A minibinder against a short-chain dehydrogenase from Mycobacterium shottsii

The surface the binder covers is an exposed strand of the target, a Mycobacterium shottsii short-chain dehydrogenase, together with the largely hydrophobic helix faces on either side of it. The binder has 64 residues. Its third strand pairs with the target strand, and its helix lies against a neighbouring target helix. All structures and outcomes here are computed predictions, with no affinity measurements behind them.

Target sequence: MVAITGAGSGIGRELALLCAQRGADLALCDINDTAVADTAQTARGFGHDVITRRVDVSDPEQMTAFADATLGHFGGVDLLVNNAGVGLIGGFLDTSRKDWDWLVSINVMGVVHGCEAFLPAMIESGRGGHVVNLSSAAGLP

Starting binder: GRVTVRRTEESDGDVRRVEYEFTNPETGFVLVVSHIYFGKRDLSLAEALNARATELAEREAAAR

Structure prediction before any mutation:
């Protein structure tokens, strides 16, 4: 069973579809509920169970609710992918403090919230697990 | 553009961390993929996911 954040597009969508093709049950979330619903519809075509939630990963309560729904439905999580992220367009001098605060809240705290919500149950299961964290930042020209 | 890759691996007890840092030196864009394994769990899906995530991340860093 695999849980993926940011599963509505990009790398997250690609990883969700790979996992579905390999026979995994999925819990998928994204801030864009229409996009993640589309990913889930495609993933269900491979014959396994998929749940979705609209989640802002910067909000720890939404992430906790997603983890609770996932654990309640599937009983455990084997793989966690913390992939939700945002990019900023422009160079360092074009990026405001507000834009940096937003990027950190998603790309850094989103990973923290995903781990806080899922790791206790994954560790307590005693079955082991795998966590993938993807994070990015605009560079300095 | 060209991407530089830095790979590190650390182990502490039952926890193993493999990290890839992809840097586009022309733009300074950095993408990090961390794989954390804990417990003695052998998942063929995890290996496939690791390979694909790393491939996609390298491609994204090259494009940014």

In the starting model, binder G28, V30, V32, S34, I36 and F38 form a ladder of backbone hydrogen bonds with target G139, A137, S135, N133, V131 and G129, respectively. Every edit is to the binder, and each mutant is made from, and compared with, the best design so far.

The first mutant combines F38->M and R52->Y. F38, at the end of the pairing strand, packs against target L119, M122, I123, G128 and G129, while R52 in the helix forms a salt bridge with target E14 and rests on L15 and L18. The pair is predicted to weaken binding. No reliable bound structure emerges, so new contacts are unknown. Losing either the aromatic ring or the salt bridge could be responsible.

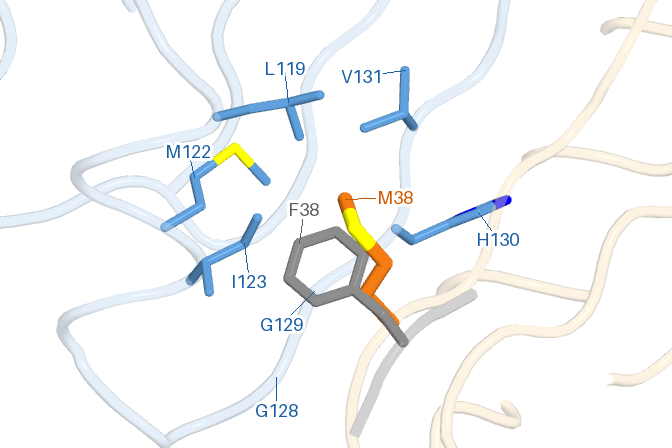
F38->M, laid onto the earlier design's pose near target L119, M122 and I123, with the old side chain gray, the new one orange and target residues blue. Here and below, any dashes link polar atoms that lie close in one sampled model; the description keeps to bonds found in a majority of the models.

Next come F29->M and L45->F. F29 lies on target S136 and A137, and L45, early in the helix, touches target C19, R22 and L79. The result is predicted to be neutral, and neither edit is kept. M29 shifts to target A138, and F45 retains C19 and R22 but leaves L79. Binder R41 also loses its salt bridge to target D78 and its backbone hydrogen bond to target R127. Both edited sites seem to accept another hydrophobic residue.

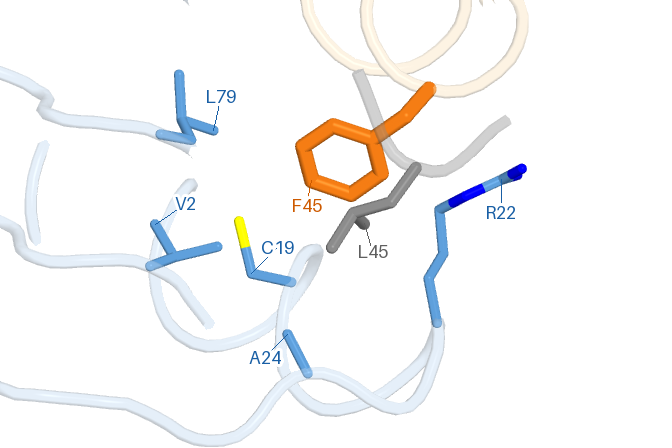
L45->F beside target C19, R22 and L79.

F38->N, alone, puts a small amide in place of the ring that contacts target L119, M122 and I123. Predicted affinity decreases sharply. The complex can no longer be modelled with confidence. Asparagine could still make the backbone bond to target G129, so the likely cause is the loss of a large nonpolar side chain from a hydrophobic patch.

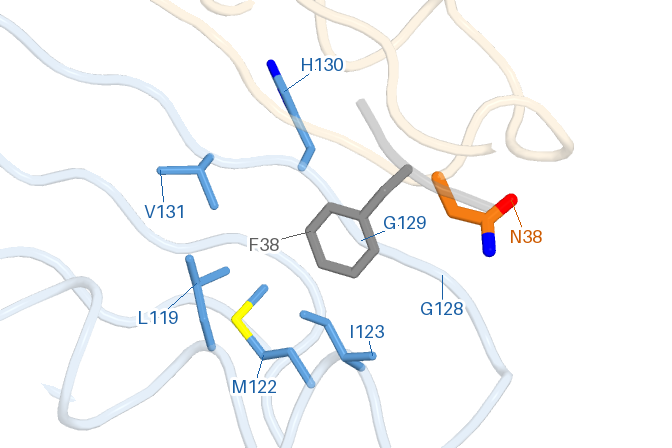
F38->N, laid onto the earlier design's pose near target L119, M122 and I123.

R41->N alters the loop between strand and helix. R41 forms the salt bridge with target D78, hydrogen-bonds to the backbone of target R127 and packs on R127 and G128, close to the positive charge of R127. The edit is predicted to be beneficial and is carried forward. N41 only grazes target R127, G128 and G129. Relief from like-charge repulsion may outweigh the lost salt bridge, which is often worth little at an exposed site.

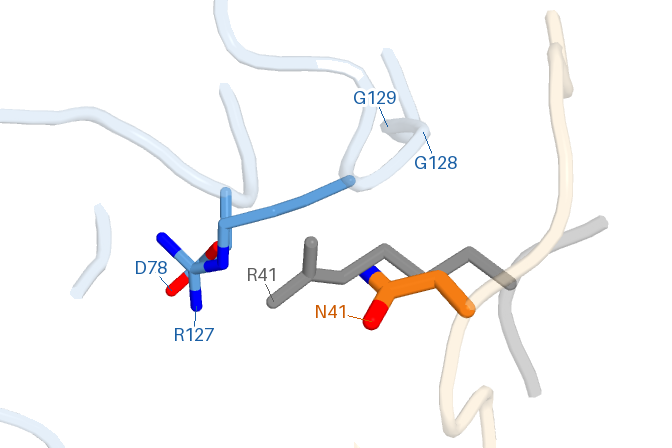
R41->N near target D78, R127, G128 and G129.

The following mutant pairs L31->I in the strand with N50->A in the helix. In the current model, L31 only brushes target I11 and L134 through S136, and N50 is at the fringe of target H130. Predicted affinity increases, and both edits join the best design so far. I31 packs on target S136, A50 remains marginal, and binder G28 recovers its backbone bond to target G139. Isoleucine favours strands and alanine favours helices, so the binder's fold may be steadier, though the two contributions cannot be separated.

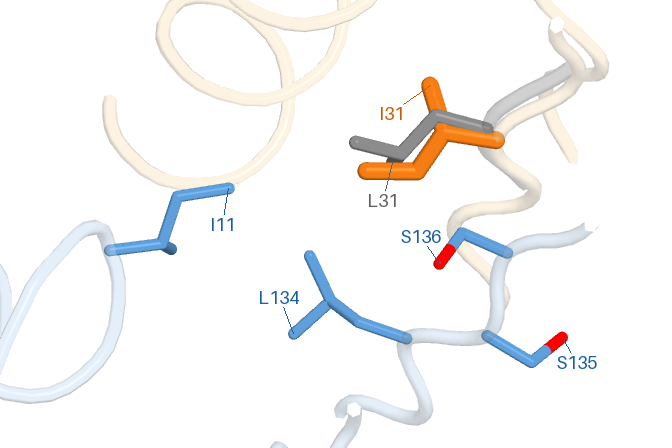
L31->I beside target I11, L134, S135 and S136.

V32->A and S34->A trim two residues in the middle of the ladder, whose backbones bond to target S135 and N133. Together they are predicted to be strongly deleterious. No trustworthy pose is found. Alanine can make the same backbone bonds, so the contacts do not explain this. Two alanines close together may make the strand less stable, or the hydroxyl of S34 may matter.

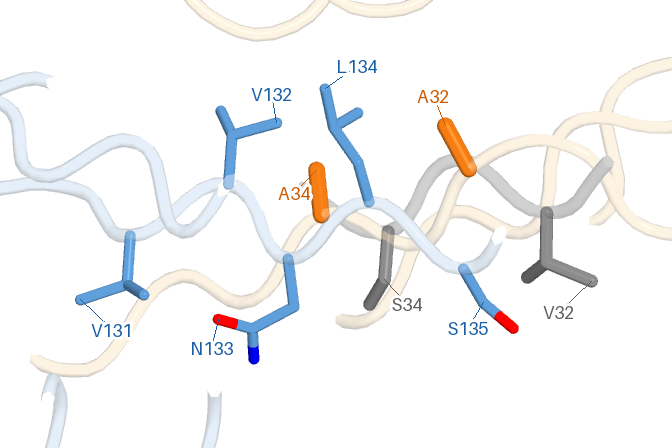
V32->A and S34->A along target V131 through S135.

V32->T changes only the residue paired with target S135. It is predicted to be tolerated, with no gain, and V32 stays. T32 makes the same backbone bond. Threonine shares the branched shape of valine, and its added polarity apparently costs little here.

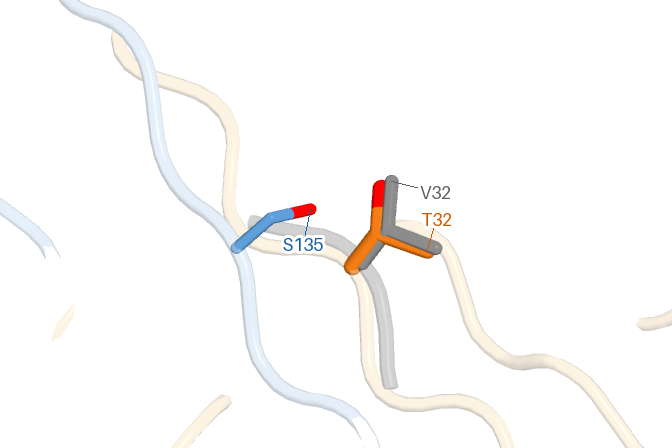
V32->T opposite target S135.

A53->L enlarges a helix residue that rests on target L15. Predicted affinity is essentially unchanged, and the edit is not adopted. L53 reaches target L134 as well as L15, and binder H35 gains packing on target H130. However, binder I31, L45 and L49 lose contact with target S136, L79 and V81, respectively. The extra bulk seems to redistribute packing without improving it.

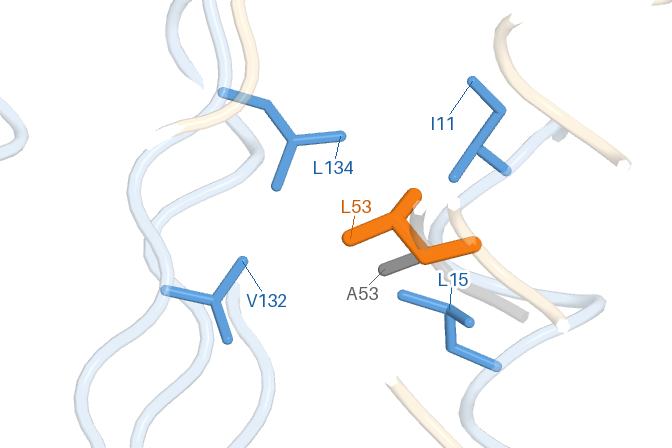
A53->L among target I11, L15, V132 and L134.

S34->T adds a methyl group to the residue whose backbone pairs with target N133. This is predicted to be neutral, so S34 remains. T34 preserves the bond, as might be expected of a residue that keeps the hydroxyl and suits a strand.

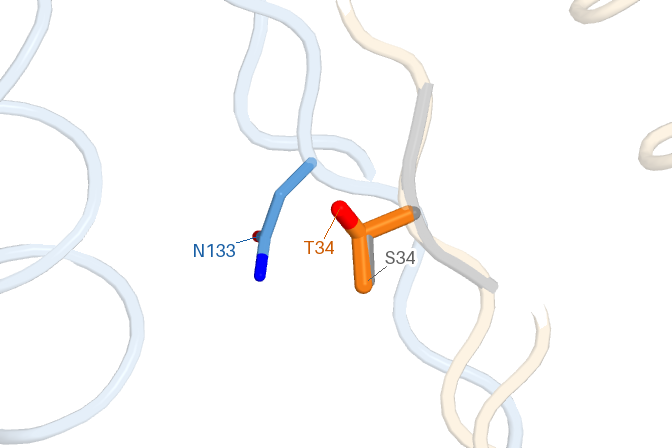
S34->T opposite target N133.

Another mutant joins Y37->R with E60->L. Y37 packs on target H130 from the strand, and E60, late in the helix, makes only glancing contact with target I11. The combination is predicted to strengthen binding greatly and becomes the best design so far. R37 still packs on target H130, and L60 still hardly reaches I11. The main changes lie nearby: binder H35 now packs on H130, and binder N41 hydrogen-bonds to it, including through the backbone, while binder L45 and L56 lose target L79 and L15. A better fit around H130 is a plausible cause, as is removing a charge near nonpolar I11, but neither edit is tested alone.

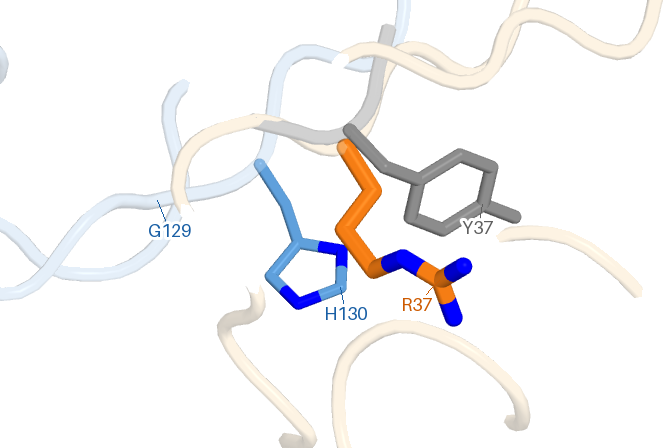
Y37->R beside target G129 and H130.

A57->M lengthens a helix residue that is only just within reach of target I11. The edit is predicted to be highly damaging. M57 packs on target I11, V86 and L134, while binder H35 loses target H130. The added contacts may come at the price of crowding, with the long side chain wedging the helix out of its preferred position.

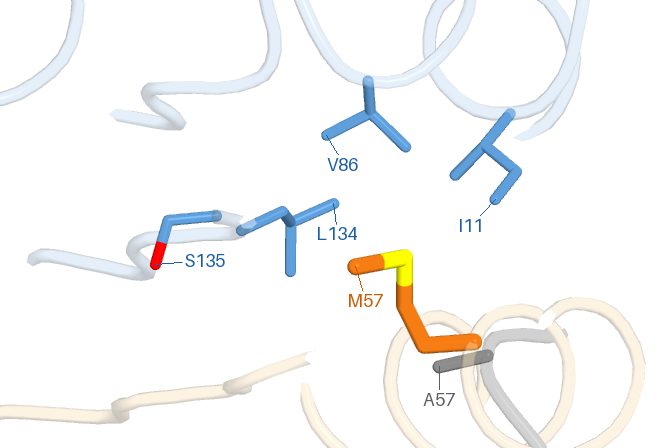
A57->M among target I11, V86, L134 and S135.

V30->T and V32->T place hydroxyls on the residues paired with target A137 and S135. Predicted affinity stays about the same, and the valines are retained. Both backbone bonds survive, which suggests that these positions serve the interface mainly through their main chain.

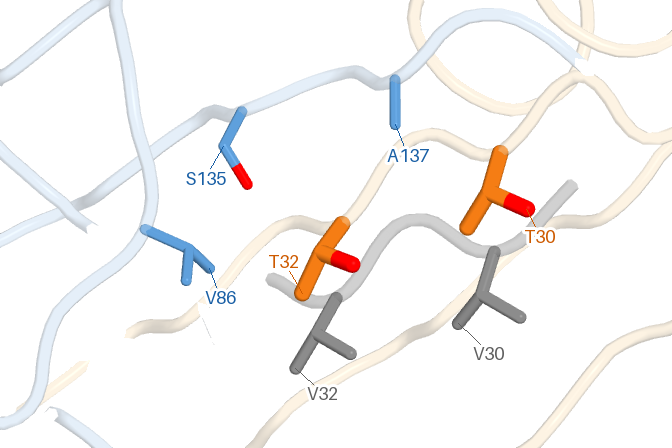
V30->T and V32->T near target V86, S135 and A137.

F38->Y is tried with A53->F. F38 sits against target L119, M122 and I123, and A53 against target L15. This mutant is predicted to weaken binding severely. It yields no dependable model of the complex. The tyrosine hydroxyl may be unwelcome in the nonpolar patch, or a rigid ring at 53 may not fit where leucine does, and either could account for the result.

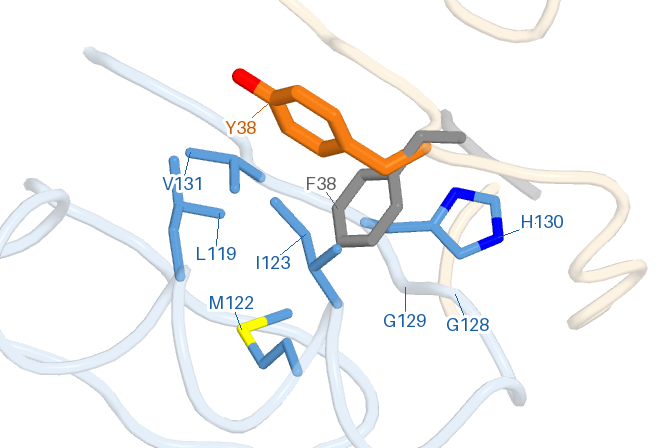
F38->Y near target L119, M122 and I123.

L49->F changes a helix residue nestled among target L15, L79, V81 and V132. A large decrease in affinity is predicted. F49 contacts a different group, target V2, C19, R22 and A24. The binder loop rearranges too: L43 moves onto target G128 and G129, while N41 leaves them for R127 and loses its backbone bond to H130. The ring probably cannot fit the leucine's pocket and displaces this end of the binder.

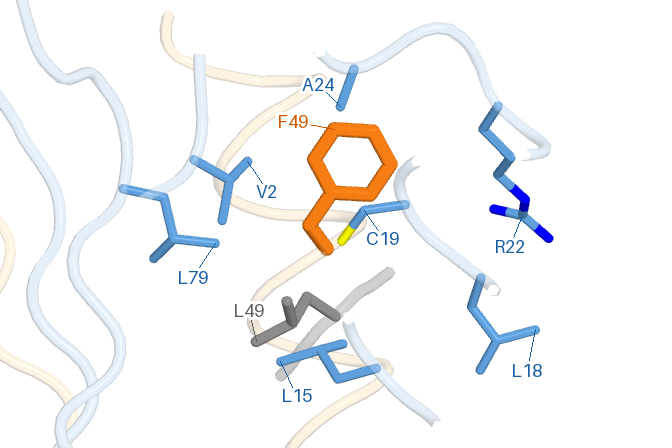
L49->F with target V2, L15, C19, R22, A24 and L79.

V32->N comes with E47->T. V32 pairs with target S135, and E47 in the helix only skims target H130. The edits are predicted to be tolerated but bring no advantage, and are set aside. N32 keeps the backbone bond, and T47 has no lasting target contact. Position 32 thus accepts even an unbranched polar residue, so low strand preference at this one site seems insufficient to explain the double alanine result.

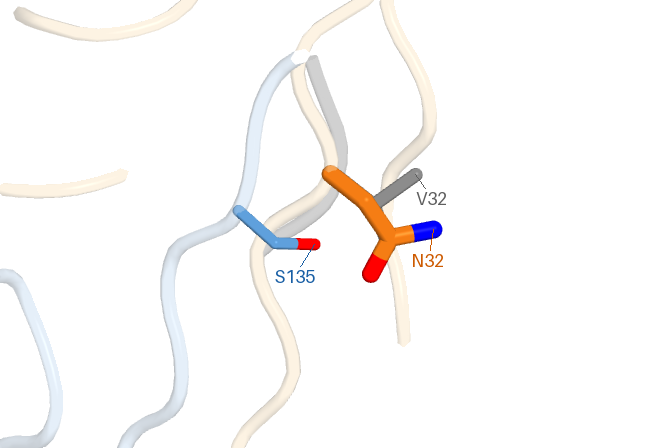
V32->N opposite target S135.

V33->M and L43->Q alter a strand residue packed on target L134 and a loop residue packed on target H130. The mutant is predicted to be markedly deleterious. M33 still touches L134, but Q43 makes no persistent contact. Binder N41 loses its hydrogen bond to the target R127 backbone and its packing on G128, and binder I31 loses target S136. New contacts from binder F29 to target A138 and binder L60 to target I11 do not compensate. A loosened loop or crowding at 33 could each be the cause.

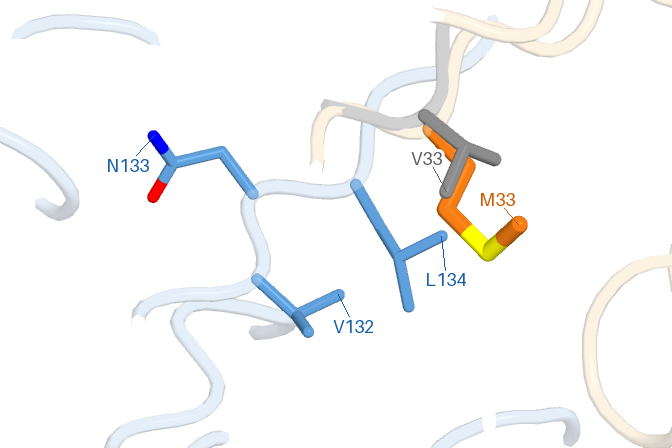
V33->M beside target V132, N133 and L134.

V30->S and L49->M change the partner of target A137 and the leucine set among target L15, L79, V81 and V132. Predicted affinity decreases. S30 maintains its backbone bond, M49 trades target V132 for C19, and binder L43 loses target H130. Flexible methionine may fill the pocket less snugly than leucine, although serine could also weaken the strand.

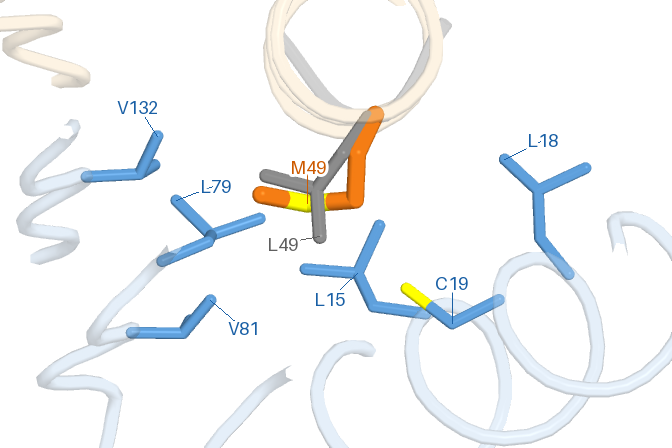
L49->M among target L15, C19, L79, V81 and V132.

R37->Y restores the original residue against target H130, while L49->A shortens the side chain that contacts target L15, L79, V81 and V132. The pair is predicted to weaken binding substantially. Y37 packs on H130, but binder H35 loses its packing there and binder N41 its hydrogen bonds. A49 is left with only faint contact to target L15, L18, C19 and L79. An emptied pocket and a disrupted H130 network are both likely contributors. That network appears with arginine at 37 and vanishes here, which suggests a link without isolating it.

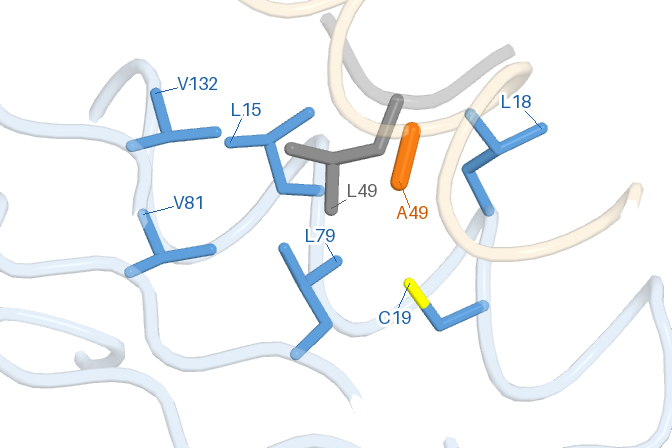
L49->A among target L15, L18, C19, L79, V81 and V132.

The best design overall carries L31->I, Y37->R, R41->N, N50->A and E60->L. Its predicted affinity is much higher than that of the starting binder, and its interface is modelled with confidence.

Final binder: GRVTVRRTEESDGDVRRVEYEFTNPETGFVIVVSHIRFGKNDLSLAEALAARATELAERLAAAR

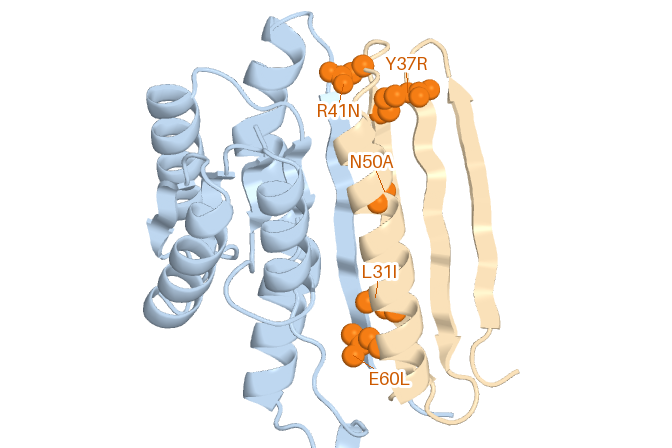
The final complex, with the target pale blue, the binder pale orange and side chains that differ from the start as orange spheres.

The predictions favor a binder that pairs its strand with target G129 through G139 and anchors that strand with well-fitted hydrophobic side chains. Binder position 38 is best as phenylalanine against target L119, M122 and I123, and position 49 as leucine among target L15, L79, V81 and V132. Every mutant that changes either is predicted to bind more weakly, although only F38->N and L49->F are tested alone. Around target H130, the favored arrangement is binder H35, R37 and L43 for packing, with a neutral, hydrogen-bonding N41 in place of a positive charge beside target R127. Binder I31 with A50, and L60 with R37, are supported only as pairs.

Along the strand, the predictions allow threonine at binder positions 30, 32 and 34, and asparagine at 32, but disfavor alanine at 32 and 34 together, as well as M33 combined with Q43. In the helix, position 53 takes alanine or leucine, while 57 is best kept small. The changes to avoid most clearly are a small polar residue at 38, an aromatic ring at 49 and a long side chain at 57, even where the larger residue makes new contacts.